A binder for the VapC45 PIN-like domain-containing protein from Cyanophyceae faces a chemically mixed site. Aromatic and small nonpolar side chains lie among charged and polar ones on a mostly helical surface, so covering the greasy parts risks cutting their neighbours off from water.

Target sequence: MTTTPPNVPETPTFFTDECLGRLVPHALKAAGLSVEMYADWFDPGVPDTEWIPFAHERGWVILTKDAMIGRRPNGQAAIAQVEARVFIFASSGVAHTFISAAFIQAHPKMVELATATAPPFIAKVYKSGEVKLWKDSSALRDIVSKYADDQETS

Starting minibinder, 69 residues: NRKKLIRKVEKQQFRALVKFLKKHGKIHEEYAGDREDLSPKEKKAYMAALRKLGKQYEKKSRKIQKQLQ

Predicted complex (target, then binder):
């Protein structure tokens, strides 16, 4: 299965969500990345509460351009609860070829962050290929703990 | 008191999400587990089971949120 004995593969498989379409994942595959795409698994419009745990259970690292996944309570809660790893393309108004190029350029930094940073996390990828952690595990668990700590234990 | 109702609904929503995620994981283990070689028929059945669970959750989520409006 993996090329090494550690629990985390040296190069993870990425999963592109619906908003990245087919062109981005095809370009990433052509550049040598291991990629699964939304359209191979889901009909249009399946909510993120359903596809996020699906991708997580396969060890896939999520790629998206939908910044609202990091702001919507249900999206953040799903990411935090399953301990998902998410990279968001954070530059607006950018054609798919530039999005693909950014992820390809960012690939080594994304792999480094995904293997070195405890899940859950959300990071941003910029048009330049720069990668910045946005919400670490503490921040994401704090968002969820507001619903749990008042009535229930973890 | 509106604030109490909102907090109650948010907690119900979160509990529903947690239950959904547990059932999702059970379906994953039942249909796929560690397998990467599902047949087209097995894959279809697996995805149909997940979609059915997802629709049940969406219905429950709508009922919970309706308490606010």
């Amino acid at each position: 299965m993996t090329t090494t004995p550690p629990n985390v593969p040296e190069t993870p498989t990425f999963f592109t969500d619906e908003c990245l379409g087919r062109l981005v994942p095809h370009a990433l595959k052509a550049a040598g990345l291991s990629v699964e795409m939304y359209a191979d698994w889901f009909d249009p419009g399946v909510p993120d509460t359903e596809w996020i745990p699906f991708a997580h259970e396969r060890g896939w690292v999520i790629l998206t351009k939908d910044a609202m996944i990091g702001r919507r309570p249900n999206g953040q809660a799903a990411i935090a609860q399953v301990e998902a790893r998410v990279f968001i393309f954070a530059s607006s108004g950018v054609a798919h070829t530039f999005i693909s190029a950014a992820f390809i350029q960012a690939h080594p930094k994304m792999v480094e962050l995904a293997t070195a940073t405890a899940p859950p996390f959300i990071a941003k990828v910029y048009k330049s290929g720069e990668v910045k952690l946005w919400k670490d595990s503490s921040a994401l668990r704090d968002i969820v703990s507001k619903y749990a700590d008042d009535q229930e234990t973890s | 008191n509106r604030k109490k109702l909102i907090r109650k609904v948010e907690k119900q929503q979160f509990r529903a999400l947690v239950k959904f995620l547990k059932k999702h994981g059970k379906i994953h283990e039942e249909y796929a587990g560690d397998r990467e070689d599902l047949s087209p028929k097995e894959k279809k059945a697996y995805m149909a089971a997940l979609r059915k669970l997802g629709k049940q959750y969406e219905k429950k989520s709508r009922k919970i949120q309706k308490q606010l409006q």

All structures and outcomes here are computed predictions, with nothing measured in a laboratory. Each mutant is made from, and compared with, the best binder so far, called the reference.

## Position 21

Q: Binder Leu21, in helix 1, rests against target Pro53, Gln81 and Val82. What does L21Q do?

A: It ranks far worse, and no reliable binding arrangement emerges. A polar amide probably suits this largely nonpolar patch poorly.

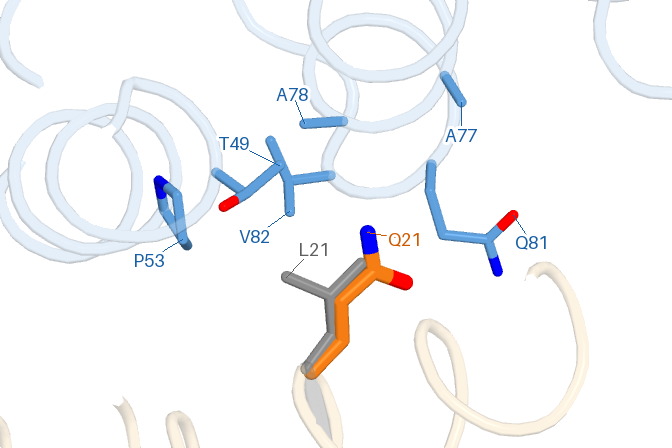
L21Q overlaid on the reference pose, with the old side chain gray, the new one orange, and target residues including Pro53, Gln81 and Val82 blue. Only one of the repeated predictions is pictured each time, with dashes for its possible hydrogen bonds; the text goes by what most predictions agree on, which may be fewer bonds.

## Position 28

Q: Binder His28, in helix 1, lies against target Glu57. How does H28K fare?

A: The modelled interaction gets much weaker, leaving the binder's placement uncertain. Lysine could pair with glutamate, so the result suggests that histidine's shape or hydrogen bonding matters more than charge.

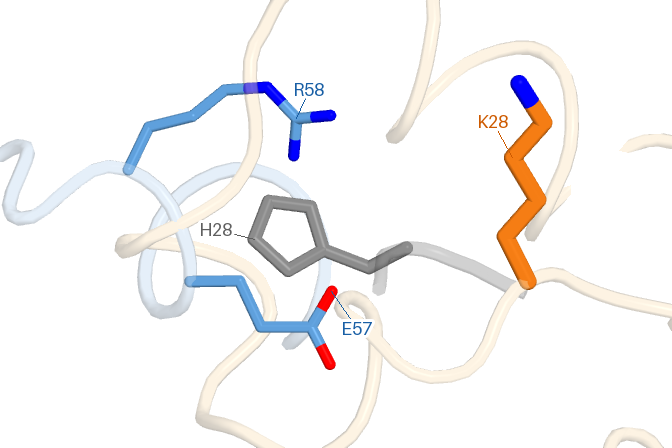
H28K overlaid on the reference pose, near target Glu57 and Arg58.

## Position 14

Q: Binder Phe14, in helix 1, contacts target Val144, Tyr147 and Ala148. What follows from F14D?

A: It is predicted to be strongly deleterious, with no dependable complex. Aspartate likely sacrifices broad hydrophobic contact while bringing charge to a nonpolar surface.

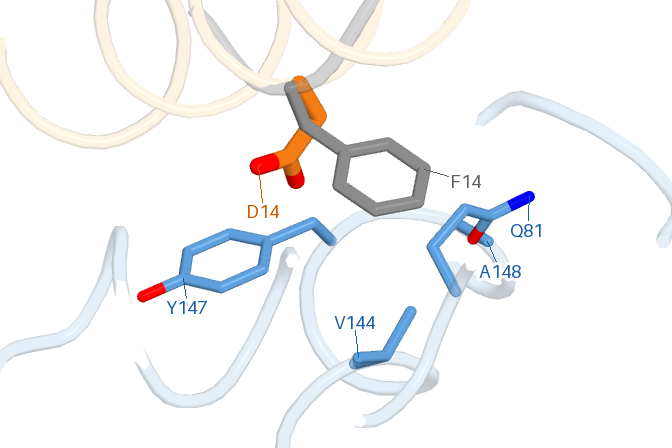
F14D overlaid on the reference pose, near target Val144, Tyr147 and Ala148.

## Position 21 again

Q: What if L21G removes the binder side chain that meets target Pro53, Gln81 and Val82?

A: This mutant is expected to be a much weaker binder and cannot be placed reliably. Glycine presumably leaves the patch uncovered and may loosen the helix.

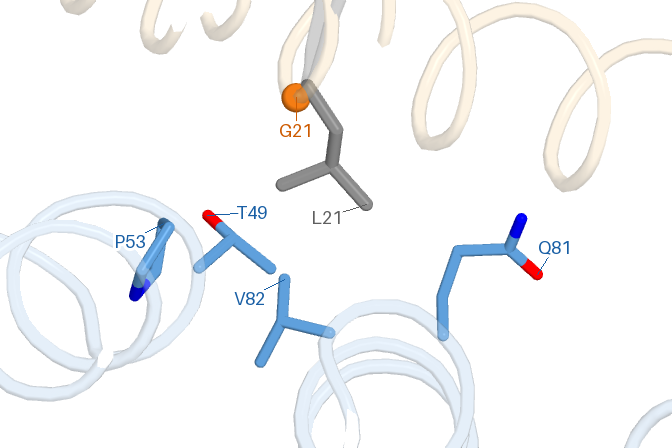
L21G overlaid on the reference pose, near target Pro53, Gln81 and Val82.

## Position 54

Q: Binder Gly54, in helix 2, only grazes target Glu50. What does G54R bring?

A: It ranks far worse, and its contacts are uncertain. There may be too little room for arginine, despite the opposite charge nearby.

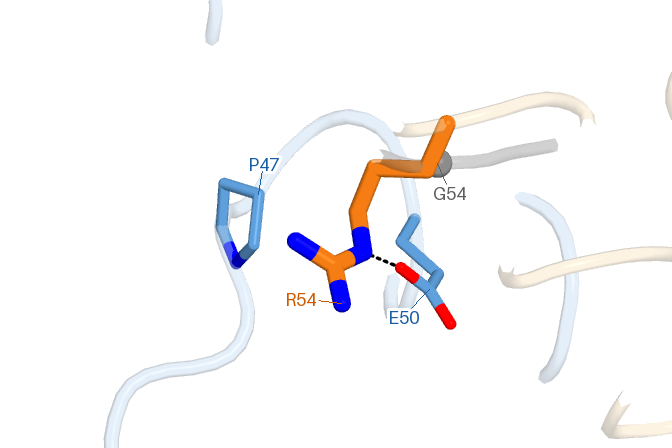
G54R with target Pro47 and Glu50.

## Position 50

Q: Binder Leu50, in helix 2, sits against target Phe54. How does L50I compare?

A: The modelled interaction weakens sharply, with no trustworthy arrangement. Isoleucine is just as large but branches nearer the backbone, which may spoil the fit against the ring.

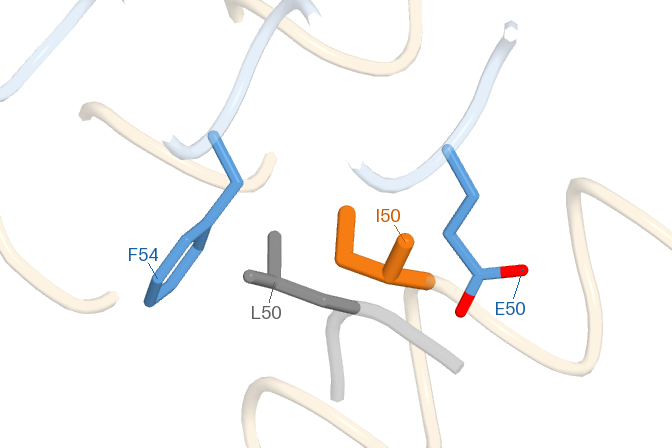
L50I with target Glu50 and Phe54.

## Position 50 again

Q: What happens when L50A shortens the same binder leucine beside target Phe54?

A: This substitution is predicted to be deleterious. Placement is again unclear, but a methyl group probably cannot reach the ring as leucine does.

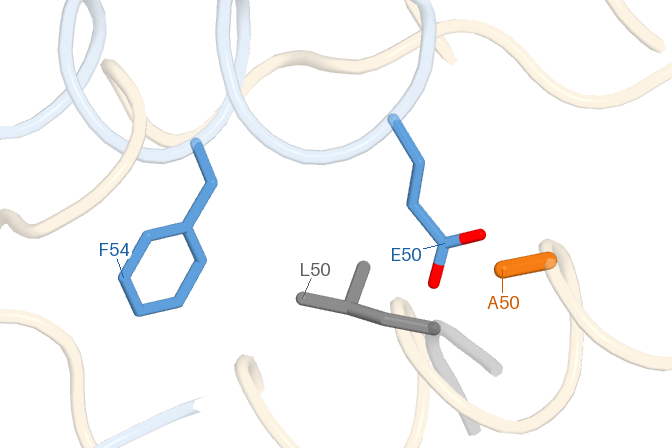
L50A overlaid on the reference pose, near target Glu50 and Phe54.

## Position 25

Q: Binder Gly25, in helix 1, makes only glancing contact with target Glu57. What does G25R do?

A: It ranks far better and becomes the reference. Binder Arg25 still only brushes target Glu57, and binder His24 loses its hydrogen bond to that residue, so the contacts do not explain the gain. Arginine may steady the helix or complement the nearby negative charge.

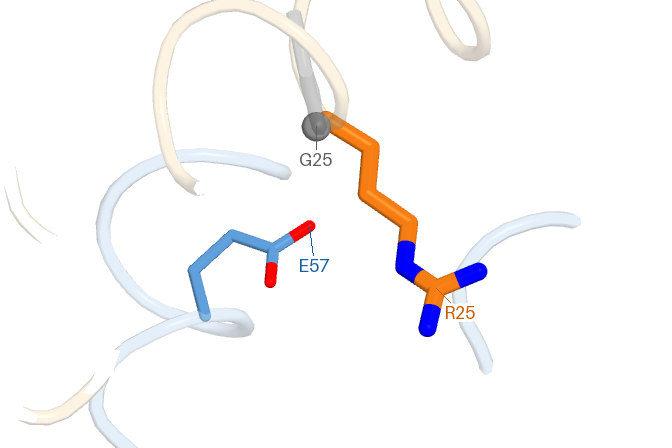
G25R with target Glu57.

## Position 39

Q: Binder Ser39, in a loop, has no consistent contact with the target. What is the effect of S39T?

A: It is predicted to be neutral and is not kept. Threonine likewise finds no lasting partner, which probably explains the tolerance, although binder Arg51 gains contact with target Glu50.

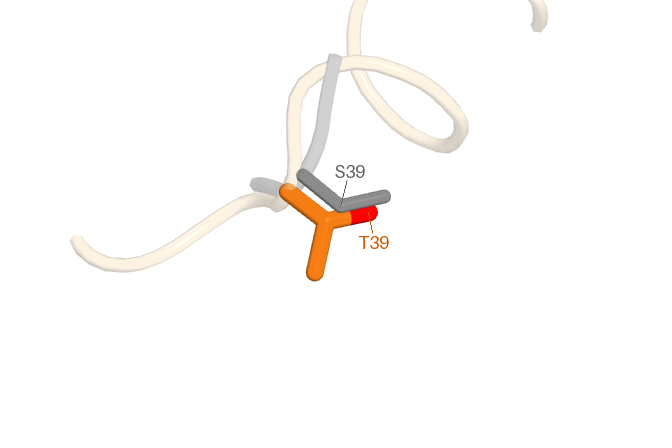
S39T, with no target residue near enough to draw.

## Position 50 with binder Arg25

Q: Binder Leu50 still meets target Phe54 in the reference carrying G25R. How does L50A fare here?

A: It ranks far worse and yields no reliable complex. Together with the earlier mutants, this suggests a need for both leucine's reach and its shape.

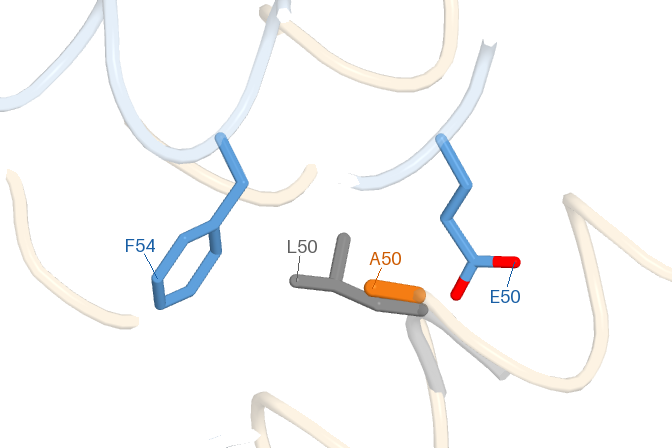
L50A with target Glu50 and Phe54.

## Position 28 again

Q: What if H28Q replaces the binder histidine lying against target Glu57?

A: A much weaker binder is expected, and its position is unresolved. Glutamine can form hydrogen bonds, but like lysine it lacks the ring that this spot seems to favor.

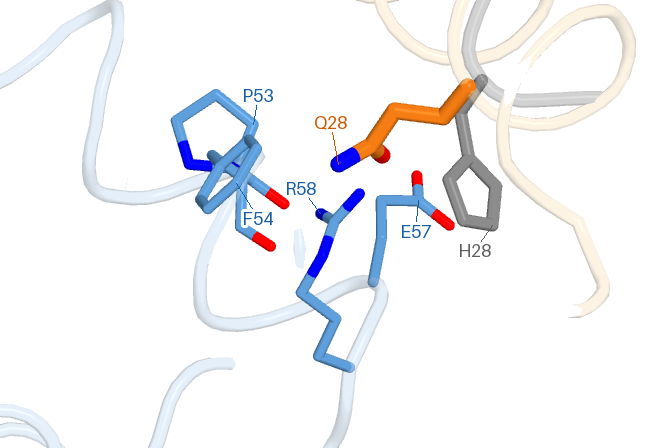
H28Q overlaid on the reference pose, near target Glu57 and Arg58.

## Position 14 again

Q: Binder Phe14 now touches target Ala77 as well as Val144, Tyr147 and Ala148. What does F14S do?

A: The modelled interaction gets far weaker, with no dependable placement. Serine is uncharged, so lost hydrophobic bulk is the likely problem it shares with aspartate.

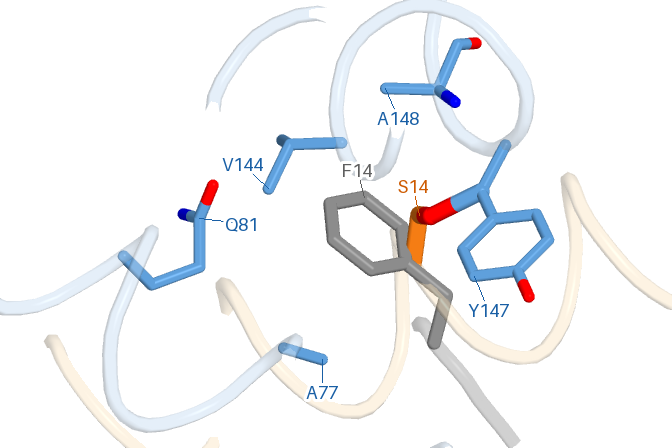
F14S with target Ala77, Val144, Tyr147 and Ala148.

## Position 17

Q: Binder Leu17, in helix 1, contacts target Thr49, Ala77 and Ala78. How does L17Y compare?

A: It is predicted to be beneficial and joins G25R in the reference. Binder Tyr17 lies against target Thr49, Ala78 and Gln81 and hydrogen-bonds to the Thr49 backbone, which may anchor the helix. Meanwhile, binder Glu58 gains contact with target Glu50, and binder Phe20 loses contact with target Thr49.

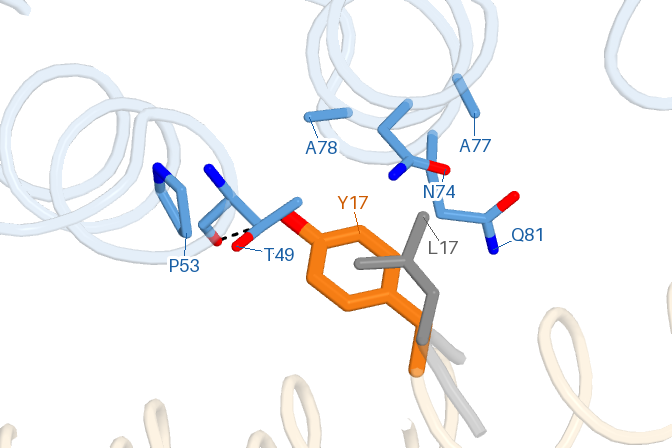
L17Y with target Thr49, Ala77, Ala78 and Gln81.

## Position 20

Q: Binder Phe20, in helix 1, leans on target Glu50. What comes of F20T?

A: It ranks worse. Binder Thr20 holds no steady contact, probably because it is too short. Binder Glu58 also parts from target Glu50, while binder Lys11 gains contact with target Tyr147.

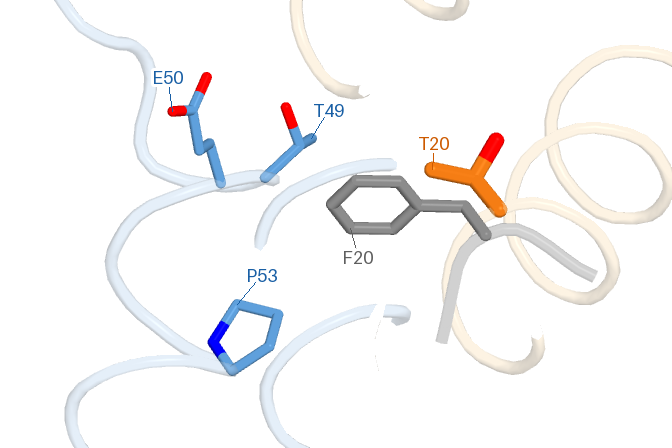
F20T with target Thr49, Glu50 and Pro53.

## Position 20 again

Q: What if F20Y adds a hydroxyl to the binder ring resting on target Glu50?

A: In this reference it is predicted to be strongly deleterious. Binder Tyr20 merely skims target Thr49, Glu50 and Pro53, and binder Glu58 loses contact with target Glu50. With binder Tyr17 already bonded to the target Thr49 backbone, the new hydroxyl may lack room or a partner.

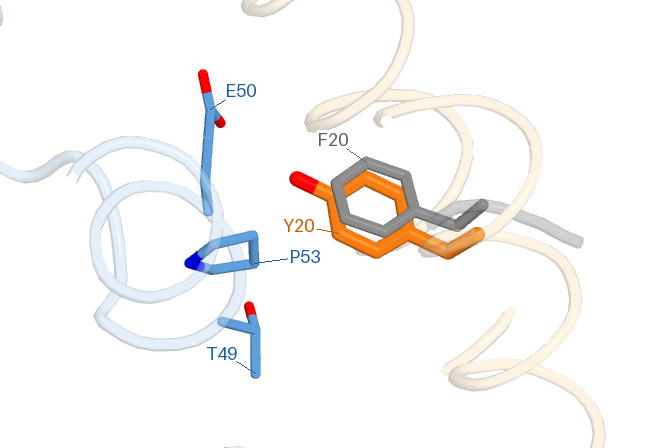
F20Y with target Thr49, Glu50 and Pro53.

## Position 46

Q: Binder Tyr46, in helix 2, meets target Phe54. What does Y46W do?

A: The modelled interaction gets stronger, and the substitution is carried forward. Binder Trp46 reaches target Trp41 and Arg58 as well as Phe54, so its larger ring system probably covers this aromatic patch more fully.

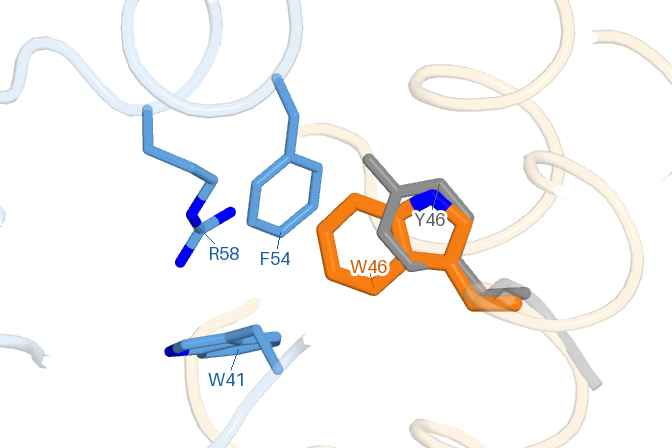
Y46W with target Trp41, Phe54 and Arg58.

## Positions 17 and 20

Q: Binder Tyr17 contacts target Thr49, Ala78 and Gln81 and bonds to the Thr49 backbone, while binder Phe20 touches target Glu50. How does Y17L/F20Y fare?

A: It ranks better and becomes the reference. Binder Leu17 meets target Ala77, while binder Tyr20 rests on target Thr49 and takes over the backbone hydrogen bond. Binder His24 gains hydrogen bonds to target Glu57 and the Glu50 backbone, and the binder Arg25 backbone also bonds to target Glu57. Binder Phe14 loses contact with target Gln81.

F20Y alone ranks far worse, and leucine ranks below tyrosine in the earlier comparison at binder position 17, so the benefit appears to belong to the pair. The two tyrosines may compete for one backbone site.

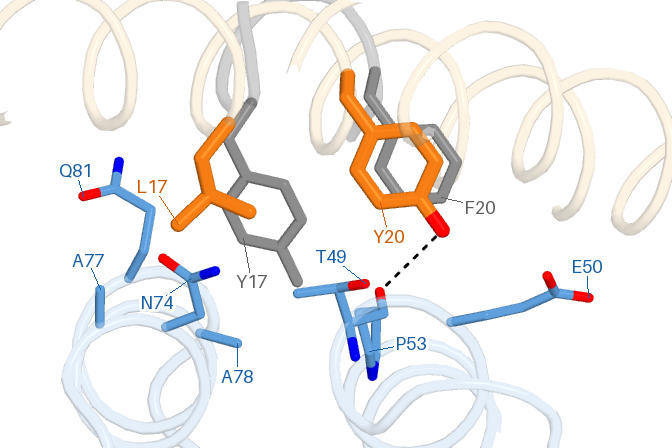
Y17L/F20Y with target Thr49, Glu50, Ala77, Ala78 and Gln81.

## What the predictions favor

The best design carries F20Y/G25R/Y46W relative to the start. It ranks far better than the starting binder, and its interface is predicted with confidence.

Final sequence: NRKKLIRKVEKQQFRALVKYLKKHRKIHEEYAGDREDLSPKEKKAWMAALRKLGKQYEKKSRKIQKQLQ

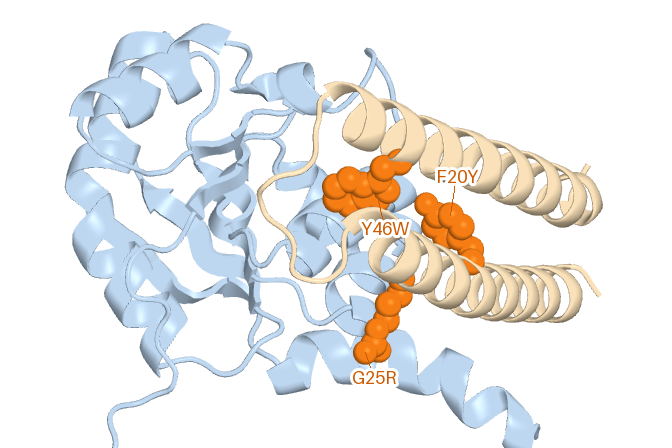
The final complex, with the target pale blue, the binder pale orange, and side chains that differ from the start as orange spheres.

On binder helix 1, the predictions favor large hydrophobic side chains: Phe14 against target Val144, Tyr147 and Ala148, and binder Leu21 against target Pro53, Gln81 and Val82. On helix 2, they favor the broad ring of binder Trp46 over target Trp41, Phe54 and Arg58, with binder Leu50 also meeting target Phe54.

Among polar contacts, they favor a single tyrosine bonded to the target Thr49 backbone, best supplied by binder Tyr20 alongside Leu17. Near target Glu57, the best model uses binder His24 and His28, and arginine is much preferred to glycine at binder position 25.

They disfavor small or polar residues at binder positions 14 and 21, threonine at 20, lysine or glutamine at 28, isoleucine or alanine at 50, arginine at 54, and tyrosines at both 17 and 20 together.